Researcher: The target is a bacterial polymerase nucleotidyl transferase domain-containing protein, with this sequence: MDKGLRGEPVIKEFKRRIEHRFPGELVRLLMFGSHARGEATADSDIDLLAVIRSEDWRRGDDIRDIGYELEIEHGLVLSTQVMSQQQYNGRKASGSTFLANVEREGIAV
The starting binder is a nanobody: EVQLLESGGGLVQAGDSLRLSCAASGRTFSLKPMGWFRQAPGKEREFVAAIFLKTGNTYYADSVKGRFTISRDNAKNTVYLQMNSLKPEDTAIYYCAAGDMRPERGKTVEERFNYWGQGTQVTVSS

The predicted pose of the binder on its target:
Amino acid sequence: MDKGLRGEPVIKEFKRRIEHRFPGELVRLLMFGSHARGEATADSDIDLLAVIRSEDWRRGDDIRDIGYELEIEHGLVLSTQVMSQQQYNGRKASGSTFLANVEREGIAV
Amino acid sequence: EVQLLESGGGLVQAGDSLRLSCAASGRTFSLKPMGWFRQAPGKEREFVAAIFLKTGNTYYADSVKGRFTISRDNAKNTVYLQMNSLKPEDTAIYYCAAGDMRPERGKTVEERFNYWGQGTQVTVSS
Repeated sequence: MDKGLRGEPVIKEFKRRIEHRFPGELVRLLMFGSHARGEATADSDIDLLAVIRSEDWRRGDDIRDIGYELEIEHGLVLSTQVMSQQQYNGRKASGSTFLANVEREGIAV
Repeated sequence: EVQLLESGGGLVQAGDSLRLSCAASGRTFSLKPMGWFRQAPGKEREFVAAIFLKTGNTYYADSVKGRFTISRDNAKNTVYLQMNSLKPEDTAIYYCAAGDMRPERGKTVEERFNYWGQGTQVTVSS
């Protein structure tokens, strides 16, 4: 499999496609996990959290599908979680360990 | 459940064309990509082409770009692989594949597809 885009270039393309297809929808895109910590290996997934404005699960699904297309196109794993800004703020206020870790080690992209 | 049924394989001469079909049945409304993989004797199964049903976007392995075209007929939940300018190295069992959810963290494109057909043989003689 041709590895095409990897790392930062594939993340930039993911962001570009979201912004093109759904202007104004993307609030934040964060990379976390081993890539954000500088611990990635050749087999490491790229872990992303997309924070979006819509509360509609179908919009979240559309955004995950953009990631899915990039995985197929480039032969890589792009693990994308999607939540609305309201969900993000609520889970953060409730003490989510996941979001605490993402904020501590995550990189805005 | 989703079931995939391939058809259209056969024996052809180098330079010929062949069209494969894959009909999906069952709970097909959730399918996101449909596509084709192939496995030549003694080799690992490799990605050939995919189409994302909602967007119509298509993707191809480099070895087939410009020669193969994937398309769909949404009325029948059917995808096609038009294979032109066939070469002996295209000889393989061709598998239809589909996915309906984001797979777990896997290391290959193949792991992104969770439904598979039984395969259809394509043989290209020189």
How does it sit?

Modeller: Every structure and binding effect here is computed rather than measured, and numbering is sequential along each chain, without an antibody scheme. The binder covers an acidic helical face with the target's Y68 and I72 at its centre. The binder's P33, F47, F52, V109, R112 and F113 pack on one or both, while its T55, N57 and Y59 hydrogen-bond to the target's E69. Salt bridges join the binder's K32 to D61 and D65, K54 to D62, R105 to D45 and D47, and R112 to E71.

Researcher: Call the best design so far the template. Where does swapping the binder's N to Y at position 57, Y to N at 59 and G to S at 106 land relative to it?

Modeller: Below it, as predicted, with no reliable pose. N57 and Y59 both hydrogen-bond to the target's E69, and exchanging a short side chain with a long one may misplace both donors. G106, which grazes the target, could also contribute.

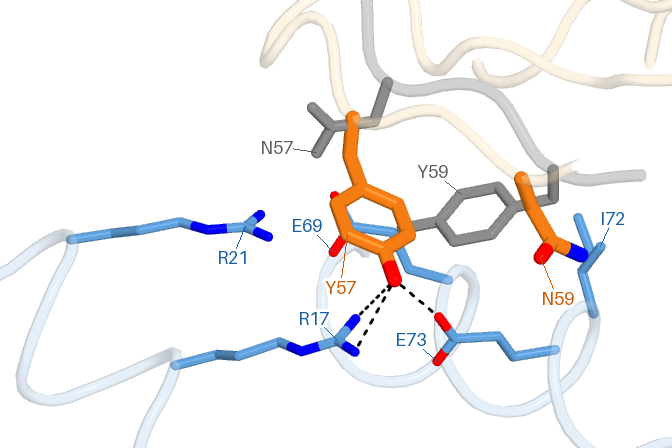
Swaps at 57 and 59 near the target's E69, I72 and E73, with old side chains gray, new ones orange and target residues blue. Only one of the repeated predictions is pictured each time, with dashes for its possible hydrogen bonds; some don't hold up in repeat predictions, and the text doesn't count them.

Researcher: Could A to Q at position 50 and G to W at 99 give a tighter hold?

Modeller: No, a looser one is predicted, and the placement is uncertain. A50 just brushes the target's I72, and G99 its Y68. There may be too little room there for larger side chains.

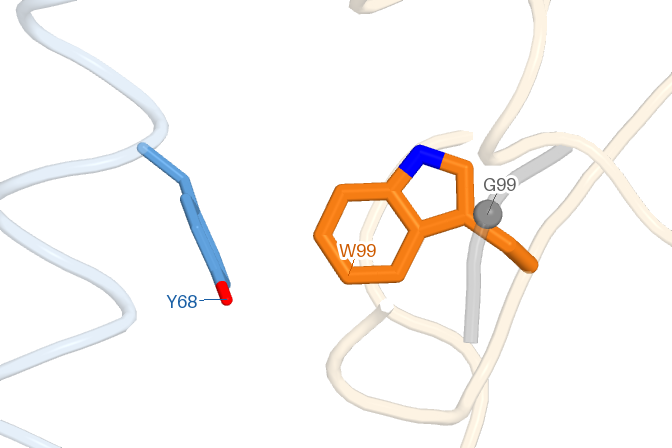
G to W at position 99, beside the target's Y68.

Researcher: Summarise the consequence of R to N at position 105 with R to Y at 112.

Modeller: Reduced predicted binding, without a dependable pose. The template's R105 pairs with the target's D45 and D47, and its R112 with E71. Neutral replacements cannot form those salt bridges, though I cannot say which loss matters.

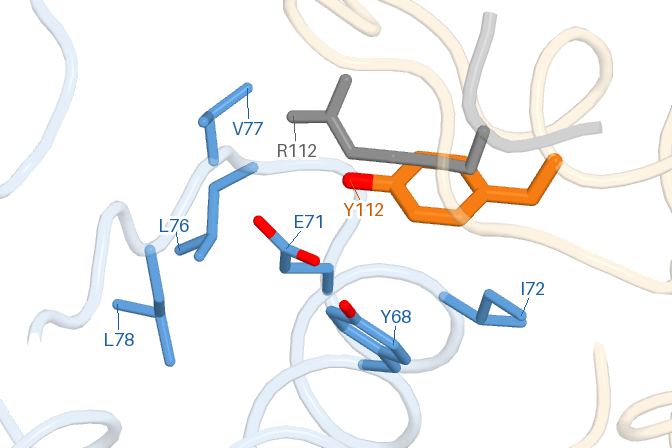
R to Y at position 112, near the target's Y68, E71 and I72.

Researcher: Would G to A at position 106 and N to H at 114 compromise the hold?

Modeller: Unlikely; it is predicted to tighten, so this becomes the template. A106 still only skims the target's D45 and V77, adding S79, and neither residue at 114 makes steady contact. The binder's V109 gains packing on E71 and L76, while P33 loses its packing on Y68 and R112 its backbone hydrogen bond there. Alanine might stiffen CDR3, but the contacts offer no clear explanation.

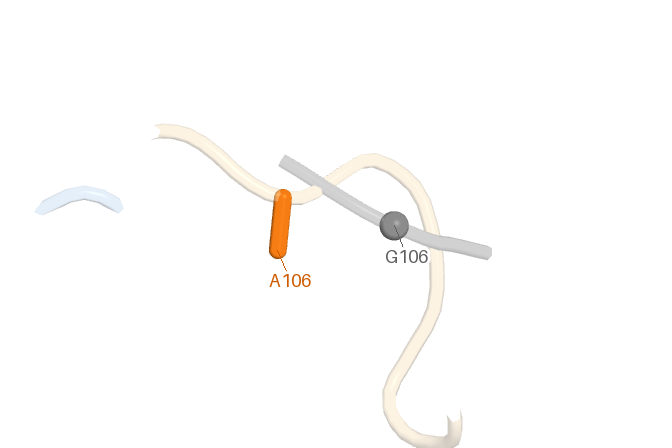
G to A at position 106, with no target residue close enough to draw.

Researcher: Does F to L at position 52 with M to I at 101 improve on the template?

Modeller: No, predicted binding declines sharply, and no trustworthy pose emerges. F52 lies against the target's Y68, E69 and I72, and M101 against Y68. The branched replacements stay hydrophobic but may lack the shape or reach to cover that patch.

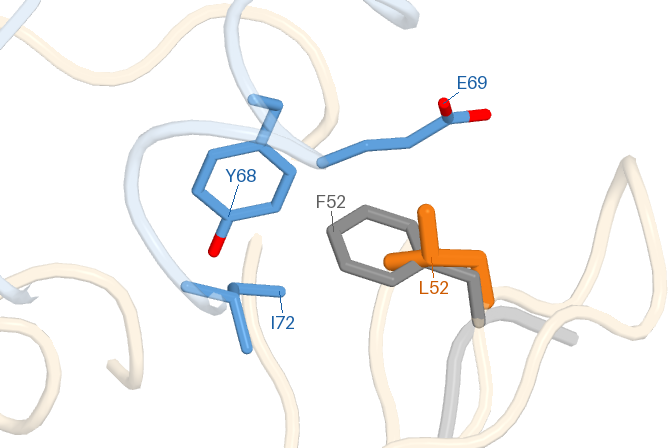
F to L at position 52, with the target's Y68, E69 and I72.

Researcher: Where does V to L at position 109 with R to F at 112 land?

Modeller: Far below the template in the predictions, with its placement unresolved. V109 nestles among the target's E71, I72, G75 and L76, where leucine may be too long. Phenylalanine can supply neither R112's salt bridge to E71 nor a side-chain hydrogen bond to the backbone of L78.

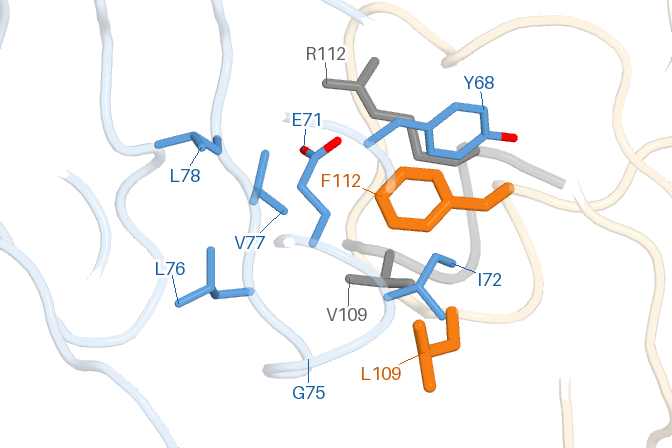
Swaps at 109 and 112, near the target's E71, I72, L76 and L78.

Researcher: Could N to D at position 57 and F to L at 113 tighten the hold?

Modeller: No, a much looser hold is expected, and the model cannot place this design reliably. Aspartate would replace N57's hydrogen-bond donor with a negative charge beside the target's E69. Leucine also removes the ring that packs on I72.

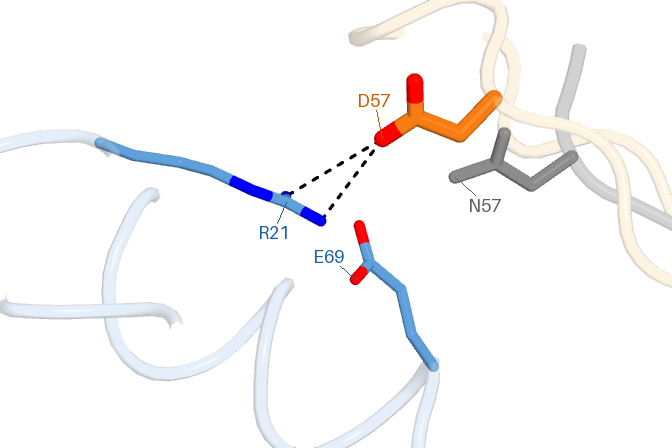
N to D at position 57, near the target's R21 and E69.

Researcher: What follows from K to R at position 32 with R to Y at 112?

Modeller: Greatly reduced predicted binding, with no settled pose. Arginine keeps the charge that K32 offers the target's D65, although its shape differs. Tyrosine forfeits the salt bridge to E71. Aromatic swaps at 112 repeatedly accompany losses, which implicates that position without isolating it.

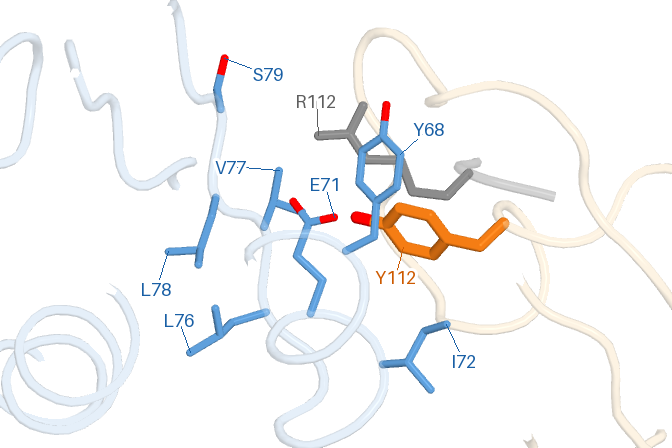
R to Y at position 112, with the target's Y68, E71 and L78.

Researcher: Would F to Y at position 52 and T to W at 55 compromise the hold?

Modeller: Yes, severely, according to the prediction, and the pose is doubtful. Tyrosine adds a hydroxyl where F52 packs on the target's helix, and tryptophan replaces the small T55, which hydrogen-bonds to E69. Either could crowd the interface.

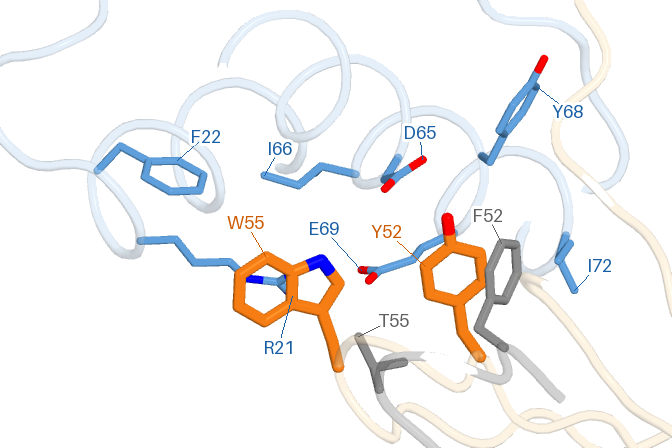
Swaps at 52 and 55, near the target's D65, Y68, E69 and I72.

Researcher: Is binding improved by M to F at position 101, R to S at 102 and F to Y at 113?

Modeller: Yes, predicted binding improves, and all three enter the template. Where R102 grazed the target's Y68, S102 makes a backbone hydrogen bond to it. F101 touches Y68, and Y113 touches I72, more lightly than their predecessors. In CDR2, the binder's F52 trades packing on I72 for D65, K54 gains a salt bridge to D65, and T55 packs on E69. That resettling may explain the gain, but no single swap can take the credit.

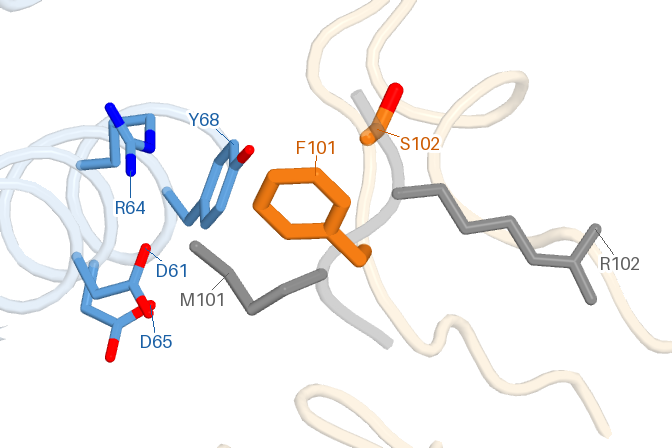
Swaps at 101 and 102, near the target's D61, R64, D65 and Y68.

Researcher: Where does N to Y at position 57 with Y to I at 113 land?

Modeller: Its predicted place is far below the template, with no credible pose. Y113 only brushes the target's I72, so its contacts explain little. N57 hydrogen-bonds to E69, and a bulky tyrosine may not fit that arrangement.

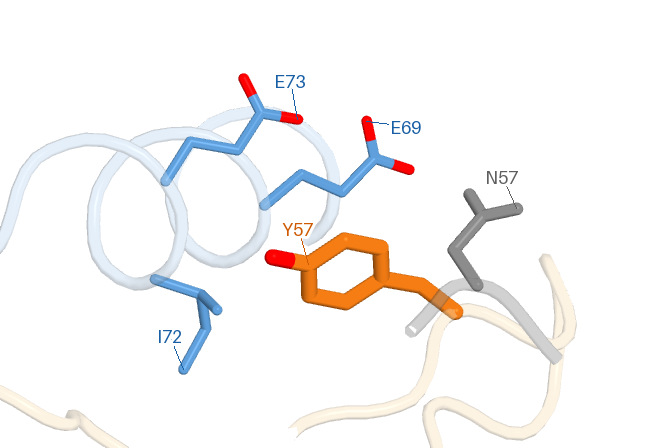
N to Y at position 57, near the target's E69, I72 and E73.

Researcher: Could K to Q at position 54 and K to N at 107 strengthen the hold?

Modeller: No, the modelled hold is far looser and the pose unreliable. K54 pairs with the target's D62 and D65, despite the like charge of R21 nearby, whereas K107 merely skims D43 and V77. Removing two positive charges plausibly hurts against this acidic surface.

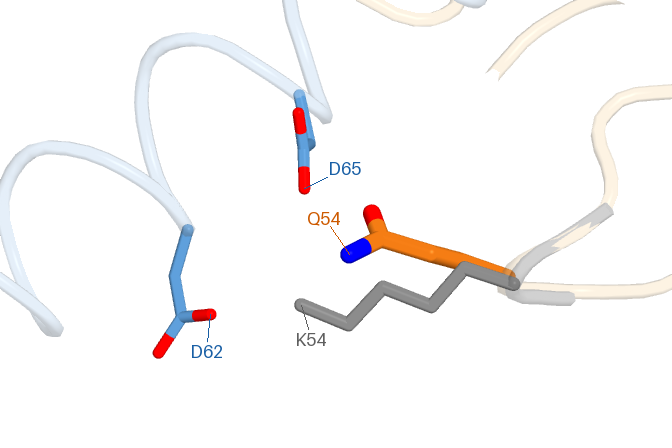
K to Q at position 54, laid onto the template's pose beside the target's D62 and D65.

Researcher: Summarise the effect of K to R at position 54 with T to Q at 108.

Modeller: Predicted binding falls steeply, again without a firm placement. Arginine preserves the charge, so charge alone cannot explain both designs altered at 54. Lysine's compact tip may suit the target's D62 and D65 better, or the swap at 108, which grazes V77, may be responsible.

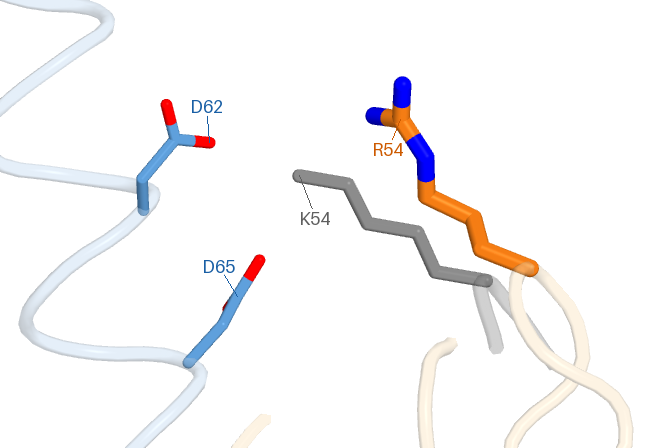
K to R at position 54, laid onto the template's pose beside the target's D62 and D65.

Researcher: Would P to V at position 33 and R to G at 105 compromise the hold?

Modeller: Unlikely; a tighter hold is predicted, and both are carried forward. V33 packs on the target's I72, which proline only brushed, and the binder's F101 now packs there too. G105 gives up the salt bridges to D45 and D47 and makes no steady contact. Those bridges seem dispensable here, perhaps outweighed by better hydrophobic packing.

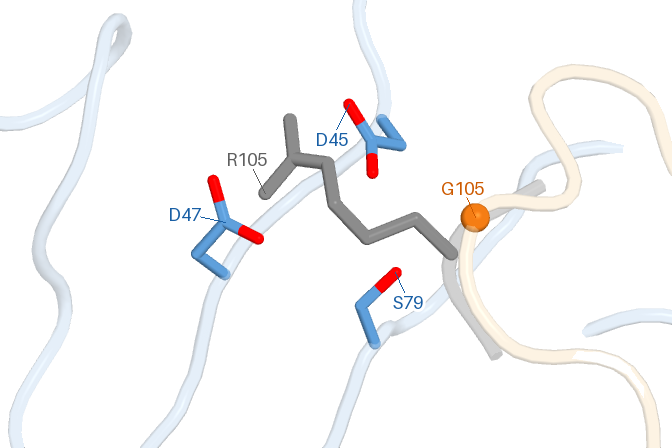
R to G at position 105, near the target's D45, D47 and S79.

Researcher: Does binding improve with T to Y at position 55, N to A at 57 and F to Y at 101?

Modeller: No, it is predicted to decline heavily, with no convincing pose. T55 and N57 both hydrogen-bond to the target's E69; alanine's side chain cannot, and tyrosine may overshoot. Y101 also brings a hydroxyl to a ring that packs on Y68 and I72.

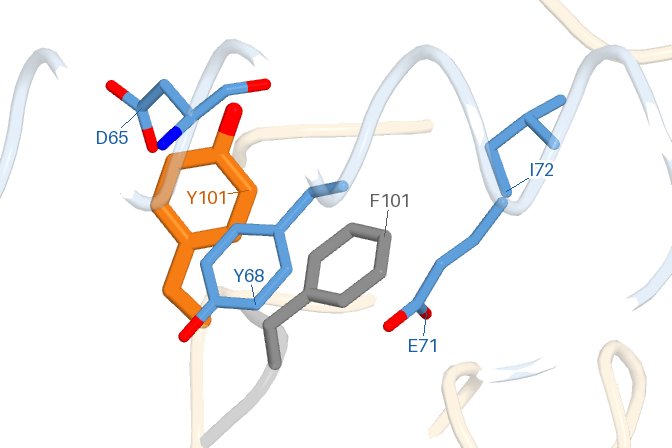
F to Y at position 101, laid onto the template's pose near the target's Y68, E71 and I72.

Researcher: Where does N to S at position 57, F to M at 101 and Y to F at 113 land?

Modeller: Below the template, by prediction. S57 keeps the hydrogen bond to the target's E69 but loses the packing. M101 reaches Y68 but no longer I72, while F113 packs on I72 as tyrosine does. The binder's F47 and F52 gain packing on I72, and K32 a salt bridge to D61. However, V33 loses I72, and F52 and K54 lose D65, which may cost more.

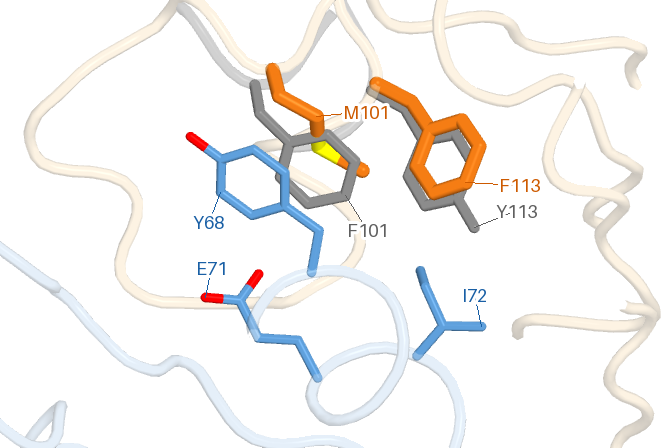
Swaps at 101 and 113, near the target's Y68, E71 and I72.

Researcher: Which design is best overall, and what does this target want?

Modeller: The best carries V33, F101, S102, G105, A106, Y113 and H114: EVQLLESGGGLVQAGDSLRLSCAASGRTFSLKVMGWFRQAPGKEREFVAAIFLKTGNTYYADSVKGRFTISRDNAKNTVYLQMNSLKPEDTAIYYCAAGDFSPEGAKTVEERYHYWGQGTQVTVSS

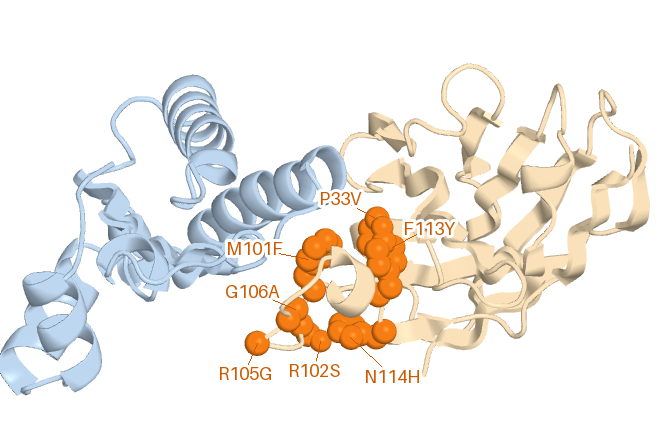
The whole final complex, with the target pale blue, the binder pale orange and side chains differing from the start as orange spheres.

Modeller: Its predicted binding is far better than the starting design's, with moderate confidence in the interface. Since swaps come in groups, preferences at single positions are inferences.

The predictions favor covering the target's Y68 and I72 with the binder's aromatic F52, F101 and Y113 and compact, hydrophobic V33 and V109. They favor neutral hydrogen-bond donors around E69, namely the small T55 and N57 and the longer Y59. Positive side chains complete the interface, with K32 and K54 facing D65, K54 also reaching D62, and R112 facing E71. Salt bridges from 105 appear optional. They disfavor bulk at 50, 55, 57 or 99, negative charge beside E69 and aromatics at 112. Even conservative swaps at 32, 52, 54 and 109 deserve caution.